# Side-Chain Substitutions in an Antibody Fv Designed Against CopZ

The target was the copper chaperone CopZ from Actinomycetes.

Target sequence: MRWREITLLVDGMGCRRCVREVSRWLRDVPGVATVEADAASTRVRVTGTMALGDVIAVFDGTAYAPHPGAASGPARNR

Starting Fv, numbered sequentially along each chain: VH: QVQLQQSGPRLVRPSQTLSLTCAISGDSISNTKAIWSWIRQSPSRGLEWLGRTGYGSSLSNDYAVSVKSRITVNPDTSRNQFTLQLNSVTPEDTALYYCARKKMGTADFAIWGQGTLVTVSS VL: QSALTQPASVSGSPGQSITISCTGTSSDVGDPDAFSWYQQHPDKAPKVLLYEVNKRPSGVSSRFSGSKSGNTASLTISGLQAEDQADYHCSSYGPTDYYVFGGGTKLTVL

Modelled complex:
Amino acid sequence: MRWREITLLVDGMGCRRCVREVSRWLRDVPGVATVEADAASTRVRVTGTMALGDVIAVFDGTAYAPHPGAASGPARNR
Amino acid sequence: QVQLQQSGPRLVRPSQTLSLTCAISGDSISNTKAIWSWIRQSPSRGLEWLGRTGYGSSLSNDYAVSVKSRITVNPDTSRNQFTLQLNSVTPEDTALYYCARKKMGTADFAIWGQGTLVTVSS
Amino acid sequence: QSALTQPASVSGSPGQSITISCTGTSSDVGDPDAFSWYQQHPDKAPKVLLYEVNKRPSGVSSRFSGSKSGNTASLTISGLQAEDQADYHCSSYGPTDYYVFGGGTKLTVL
């Protein structure tokens, strides 16, 4: 298991209730240790041993639209 | 109409492994909107969450700190079930064991198995 | 030691209202809007009464209501009935474990 950090921009997450809802969903993803979410920037930071695909899948069927951060994927150290 | 049916031995000797199975009907173990957990209950400690299964490509499982060194929870997609293994049991592991399902994003376990009283004694 | 503290027992007479408290520390409650309450009758699995502090699942009587103040959640049962005699548990997200429960409260209906 590898510790990692994932940053997302989440379209539709513009209110405090939305932030709380998204945070609860992400904390339920296996391997997630911390979730930090901010409505003003629509940014979510997730740390732990979780997989990116499992994080993204949380939003399936919801009104929220996640976008990986600029450095996500195989270029994480570039 | 999701139902959880538990099975497994009710008597385990100290130092052995406690193994329980939770069979799922009306839902899939692979449901990405569900979290599958084991919870136990004893008079001295009350309800105690033990661990949850990982779903998807992740190999991560999440366990309570108190049992993390001894516990394994395994999903079985072919049989639509998940299991609990608790190694090196002592009489302090005597408890009523439940499997439970919660919906992702809620803090409540809405669906529970029938419970299995496991006694650890020589 | 449980991260959530409940009184060991409470009692009331039919028709009265009672309140059961559930207190966590400020560092130990991961989401103060995520408290849940369960009712458990003897030899039965727990049943959800309230989630997200004060929301009732379908089929749960409006006699059960919830509130919070700071890190203390409260379950109030109005119009107490004999069948309300049970154990009551609170839960939330925990500090190091993902889900934590209170120690439980035995309600006796006199």

All structures and binding effects described here were computed, not measured.

## Round 1

The first variant combined heavy-chain S60->F / light-chain Y93->D. The serine had hydrogen-bonded to target T49, and the tyrosine had rested against target R24 and R27. The modelled interaction got weaker, and the starting design remained the baseline. The variant could not be placed reliably on the target, so its contacts offered no explanation.

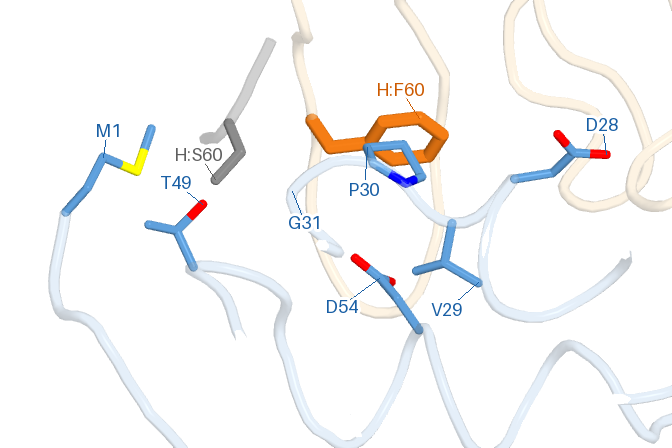
Heavy-chain S60->F, overlaid on the earlier pose near target P30, G31 and T49, with the old side chain gray, the new one orange and target residues blue. The close-ups each come from a single predicted structure, whose polar contacts are dashed; a bond that most other predictions lack is treated as absent in the text.

## Round 2

In heavy-chain G105->L / light-chain G30->D, the first glycine had made backbone hydrogen bonds to target R24 and D28, while the second had grazed target R27. By the model, this variant was less likely to bind, and it was dropped. The leucine met target W25 and the aspartate paired with R27, but the backbone bonds vanished, a loss that may have outweighed both gains.

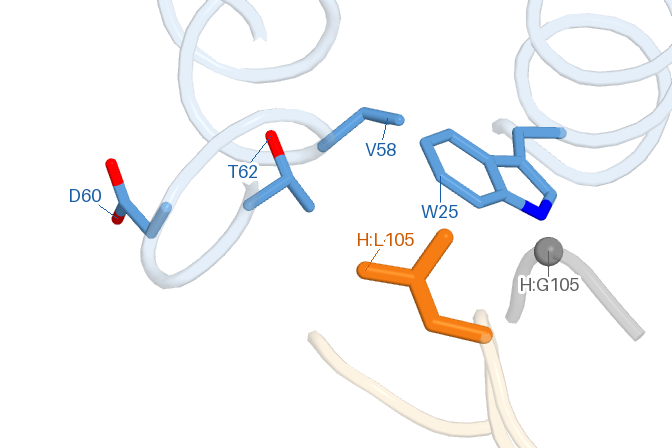
Heavy-chain G105->L near target W25, V58, D60 and T62, with the old binder overlaid on the new pose.

## Round 3

Light-chain Y98->P replaced a CDR-L3 tyrosine that had lain against target V32 and hydrogen-bonded to its backbone. The modelled interaction got stronger, making this the new baseline. Proline only brushed target R27, but heavy-chain R52 now reached target P30, and heavy-chain Y55 engaged target D54 and V58. The R52 salt bridge to target D28 and the heavy-chain S57 bond to D54 were lost. A smaller, more rigid residue may have let the Fv settle differently.

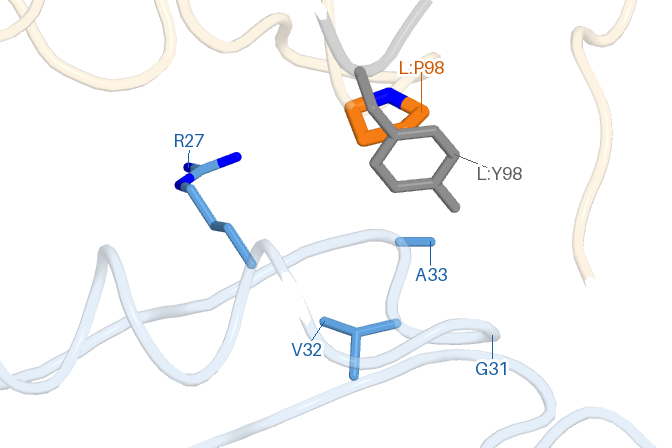
Light-chain Y98->P beside target R27, G31, V32 and A33.

## Round 4

Light-chain G94->E altered a glycine that, in this baseline, only skimmed target R27. The result was far less likely to bind, by the model, and was discarded. Glutamate found no stable partner, while heavy-chain contacts with target P30 and G31 disappeared. The loop may need glycine's small size or backbone freedom here.

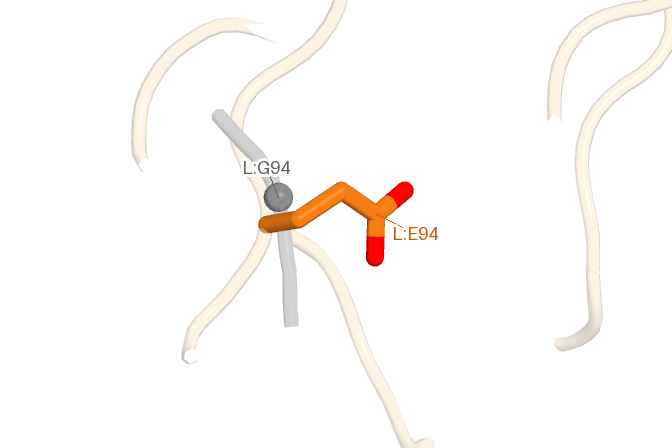
Light-chain G94->E, with the old binder overlaid on the new pose and no target residue within drawing range.

## Round 5

Next came heavy-chain M104->W / light-chain D33->Q. Methionine had contacted target D28 and V29, while aspartate had formed a salt bridge with target R20 and a backbone bond to R24. The modelled interaction weakened, leaving the baseline unchanged. Tryptophan extended to target P30 and V58, but heavy-chain Y55 lost its contacts, and glutamine merely leaned on R20. Either the added bulk or the lost charge could have been responsible.

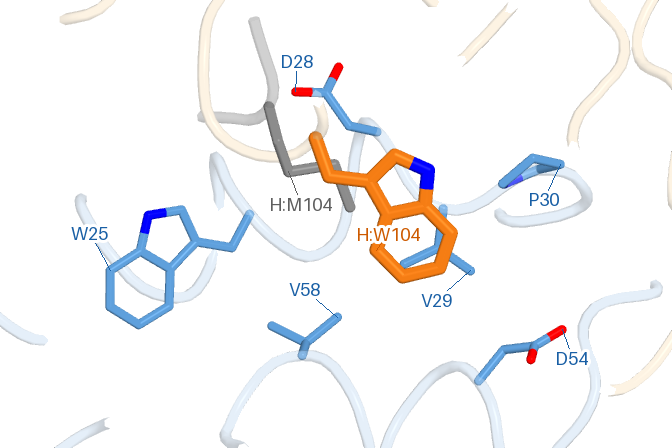
Heavy-chain M104->W among target D28, V29, P30 and V58.

## Round 6

Heavy-chain T106->Q / light-chain Y93->F changed a threonine in marginal contact with target D28 and a tyrosine that lay against R24, R27 and D28, hydrogen-bonding to the last. The model rated binding less likely, and neither substitution was kept. Glutamine stayed peripheral. Phenylalanine retained both arginine contacts but lost D28, suggesting, without isolating, a role for the tyrosine hydroxyl.

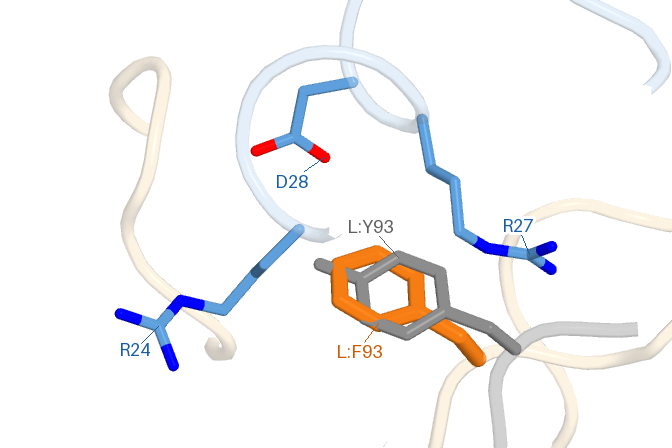
Light-chain Y93->F with target R24, R27 and D28.

## Round 7

Heavy-chain I35->F enlarged a CDR-H1 residue nestled against target D28 and P30. The modelled interaction became much weaker, so isoleucine stayed. Phenylalanine held only D28, while heavy-chain R52 lost P30 and heavy-chain Y55 lost target D54 and V58. The ring was probably a poor fit for the space and disturbed its neighbours.

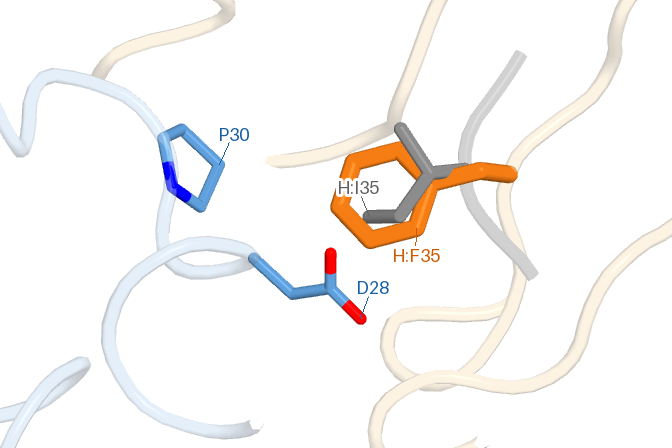
Heavy-chain I35->F beside target D28 and P30.

## Round 8

Light-chain Y93->L removed both the ring that touched target R24, R27 and D28 and the hydroxyl available to bond with D28. Binding became far less likely in the model, and the baseline stood. Leucine made no lasting target contact, and light-chain G30 lost its backbone bond to R27. Hydrophobicity alone seemed insufficient, since a branched aliphatic group offers neither a flat face for arginines nor a donor for aspartate.

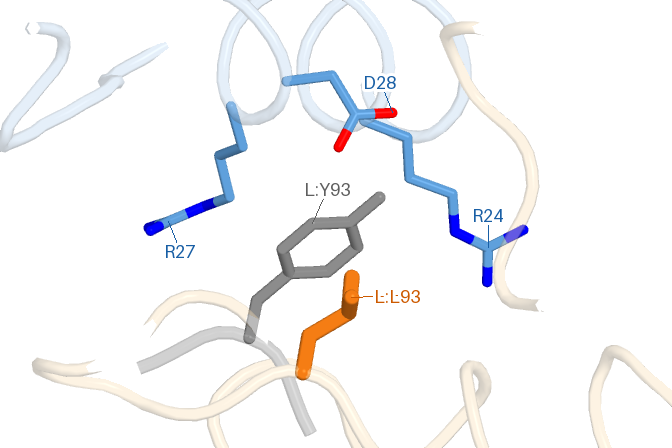
Light-chain Y93->L with target R24, R27 and D28.

## Round 9

Heavy-chain M104->I / G105->R changed adjacent CDR-H3 residues. Methionine had rested on target D28 and V29, and the glycine backbone had bonded to D28. The modelled interaction strengthened, and both substitutions entered the baseline.

In a shifted pose, isoleucine stayed on D28. Arginine made backbone bonds to target W25 and D28, lay along W25 and V58, and hydrogen-bonded to the backbones of V58 and D60. Heavy-chain R52 and S57 also regained their polar links to target D28 and D54, respectively. A long side chain tipped with hydrogen-bond donors plausibly suited this patch, although the pairing prevented crediting either substitution alone.

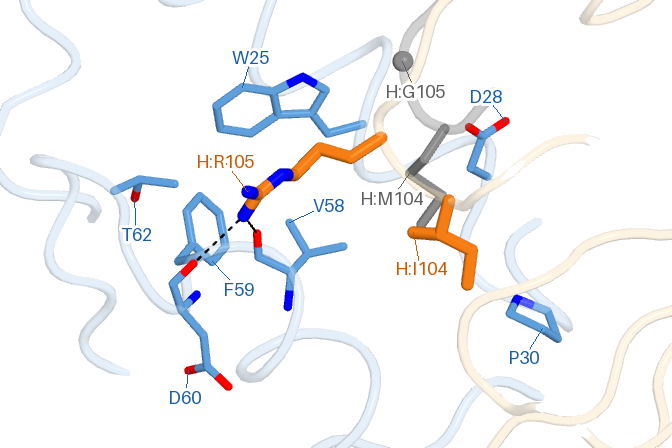
Heavy-chain M104->I / G105->R among target W25, D28, V58 and D60.

## Round 10

Heavy-chain I35->H / light-chain Y99->H altered two partners of target D28, the first a packing contact and the second a hydrogen bond. The pair gave a weaker modelled interaction and was set aside. Heavy-chain H35 still touched D28, but light-chain H99 disengaged, perhaps because it was too short. Heavy-chain R52 also came near target R27, a potentially repulsive arrangement.

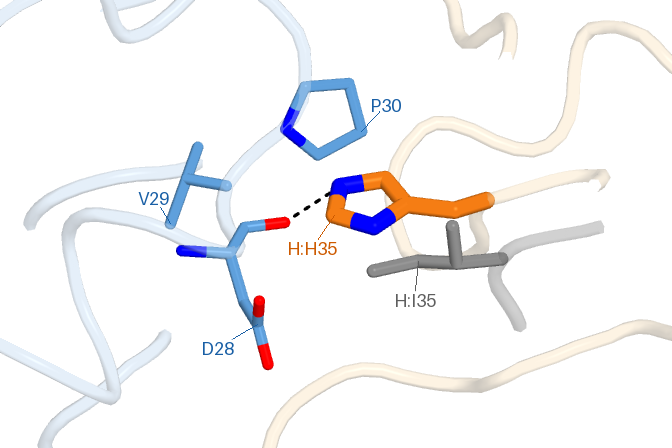
Heavy-chain I35->H near target D28, V29 and P30.

## Round 11

In heavy-chain R52->Y / T106->S, the arginine had bonded to the backbone of target R27 and formed a salt bridge with D28, whereas the threonine had only grazed R24 and D28. This variant was less likely to bind, by the model, and was not retained. Tyrosine settled on target P30 and serine remained marginal. Losing arginine's polar contacts was the likelier cause.

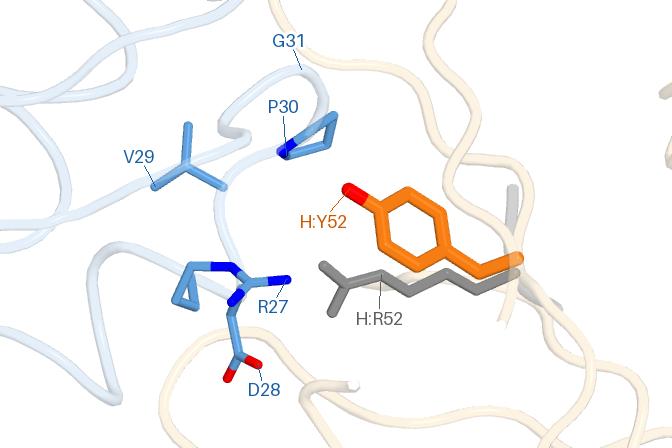
Heavy-chain R52->Y alongside target R27, D28 and P30.

## Round 12

Light-chain P32->Y replaced a CDR-L1 proline lying against target R20. The modelled interaction was essentially unchanged, and proline was kept. Tyrosine touched target S23, R24 and R27 and hydrogen-bonded to both arginines, but heavy-chain R52 lost its salt bridge to target D28 amid other rearrangements. Gains and losses apparently cancelled.

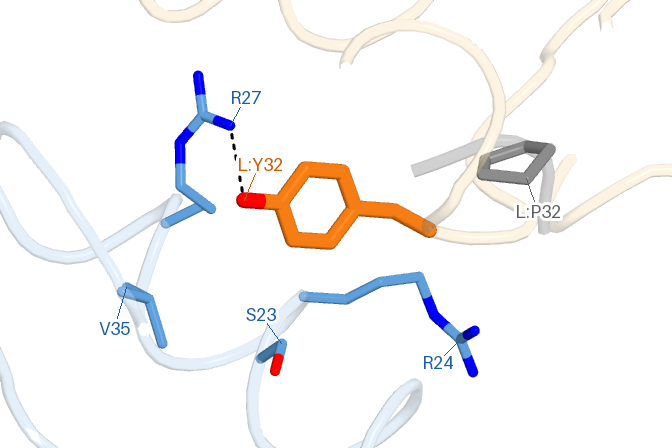
Light-chain P32->Y near target S23, R24 and R27, with the old binder overlaid on the new pose.

## Round 13

Heavy-chain R105->S shortened the residue that spanned target W25, D28, V58 and D60. A weaker modelled interaction followed, so arginine remained. Serine touched only W25 and preserved none of the hydrogen bonds. This single substitution supported a contribution from arginine itself, probably through its reach and polar tip, a combination that leucine had also lacked.

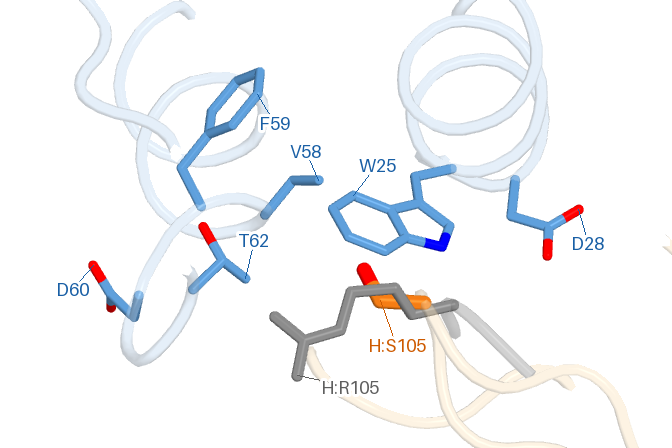
Heavy-chain R105->S among target W25, D28, V58 and D60.

## Round 14

Heavy-chain G56->M added a side chain where CDR-H2 had lightly touched target P30 and D54. By the model, binding was less likely, and the substitution was rejected. Methionine found no consistent contact, and nearby heavy-chain S58 and S60 lost contacts with target M1 and G31, respectively. Replacing glycine may have distorted the loop.

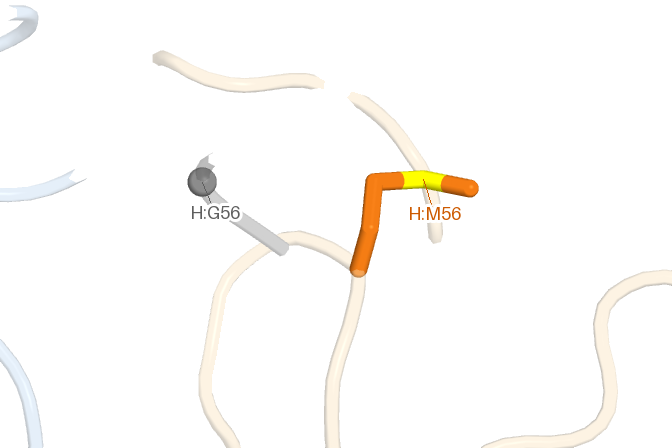
Heavy-chain G56->M, with the old binder overlaid on the new pose and no target residue near enough to draw.

## Round 15

Heavy-chain G54->S / L59->W changed a CDR-H2 glycine that brushed target P30 and a leucine with no stable target contact. The modelled interaction got stronger, and the pair was adopted. Serine still only brushed P30, and tryptophan did not engage the target, though heavy-chain I104 now reached target V58. An indirect effect on loop shape was possible, but the contacts did not clearly explain the gain.

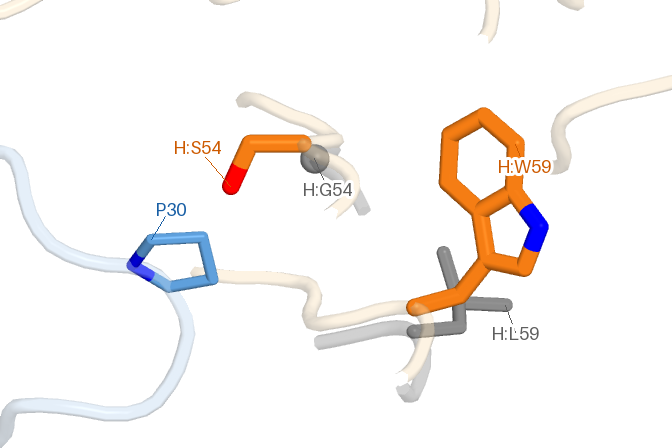
Heavy-chain G54->S / L59->W with target P30.

## The final design and what CopZ favored

The best design carried heavy-chain G54->S / L59->W / M104->I / G105->R and light-chain Y98->P. Its interface was confidently predicted, and its modelled interaction was much stronger than that of the starting Fv.

Final sequence: VH: QVQLQQSGPRLVRPSQTLSLTCAISGDSISNTKAIWSWIRQSPSRGLEWLGRTSYGSSWSNDYAVSVKSRITVNPDTSRNQFTLQLNSVTPEDTALYYCARKKIRTADFAIWGQGTLVTVSS VL: QSALTQPASVSGSPGQSITISCTGTSSDVGDPDAFSWYQQHPDKAPKVLLYEVNKRPSGVSSRFSGSKSGNTASLTISGLQAEDQADYHCSSYGPTDPYVFGGGTKLTVL

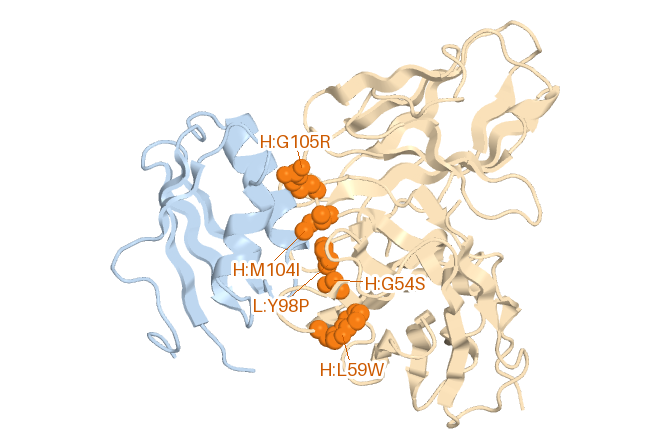
The final complex, with the target pale blue, the binder pale orange and side chains differing from the start shown as orange spheres.

The predictions favored a binder that surrounded target D28 with positive charges at heavy-chain R52 and K102, hydroxyls at light-chain Y93 and Y99, and compact aliphatic groups at heavy-chain I35 and I104. Acidic light-chain D31 and D33 complemented target R17, R20 and R24, while a long, hydrogen-bonding arginine at heavy-chain 105 suited the patch around target W25, V58 and D60. Proline at light-chain 98 and the heavy-chain S54 and W59 pair were also preferred, despite little direct contact.

The predictions argued most strongly against phenylalanine at heavy-chain 35, leucine at light-chain 93 and glutamate at light-chain 94, and they also favored keeping glycine at heavy-chain 56. Extra packing was generally disfavored when it came at the expense of established hydrogen bonds and salt bridges.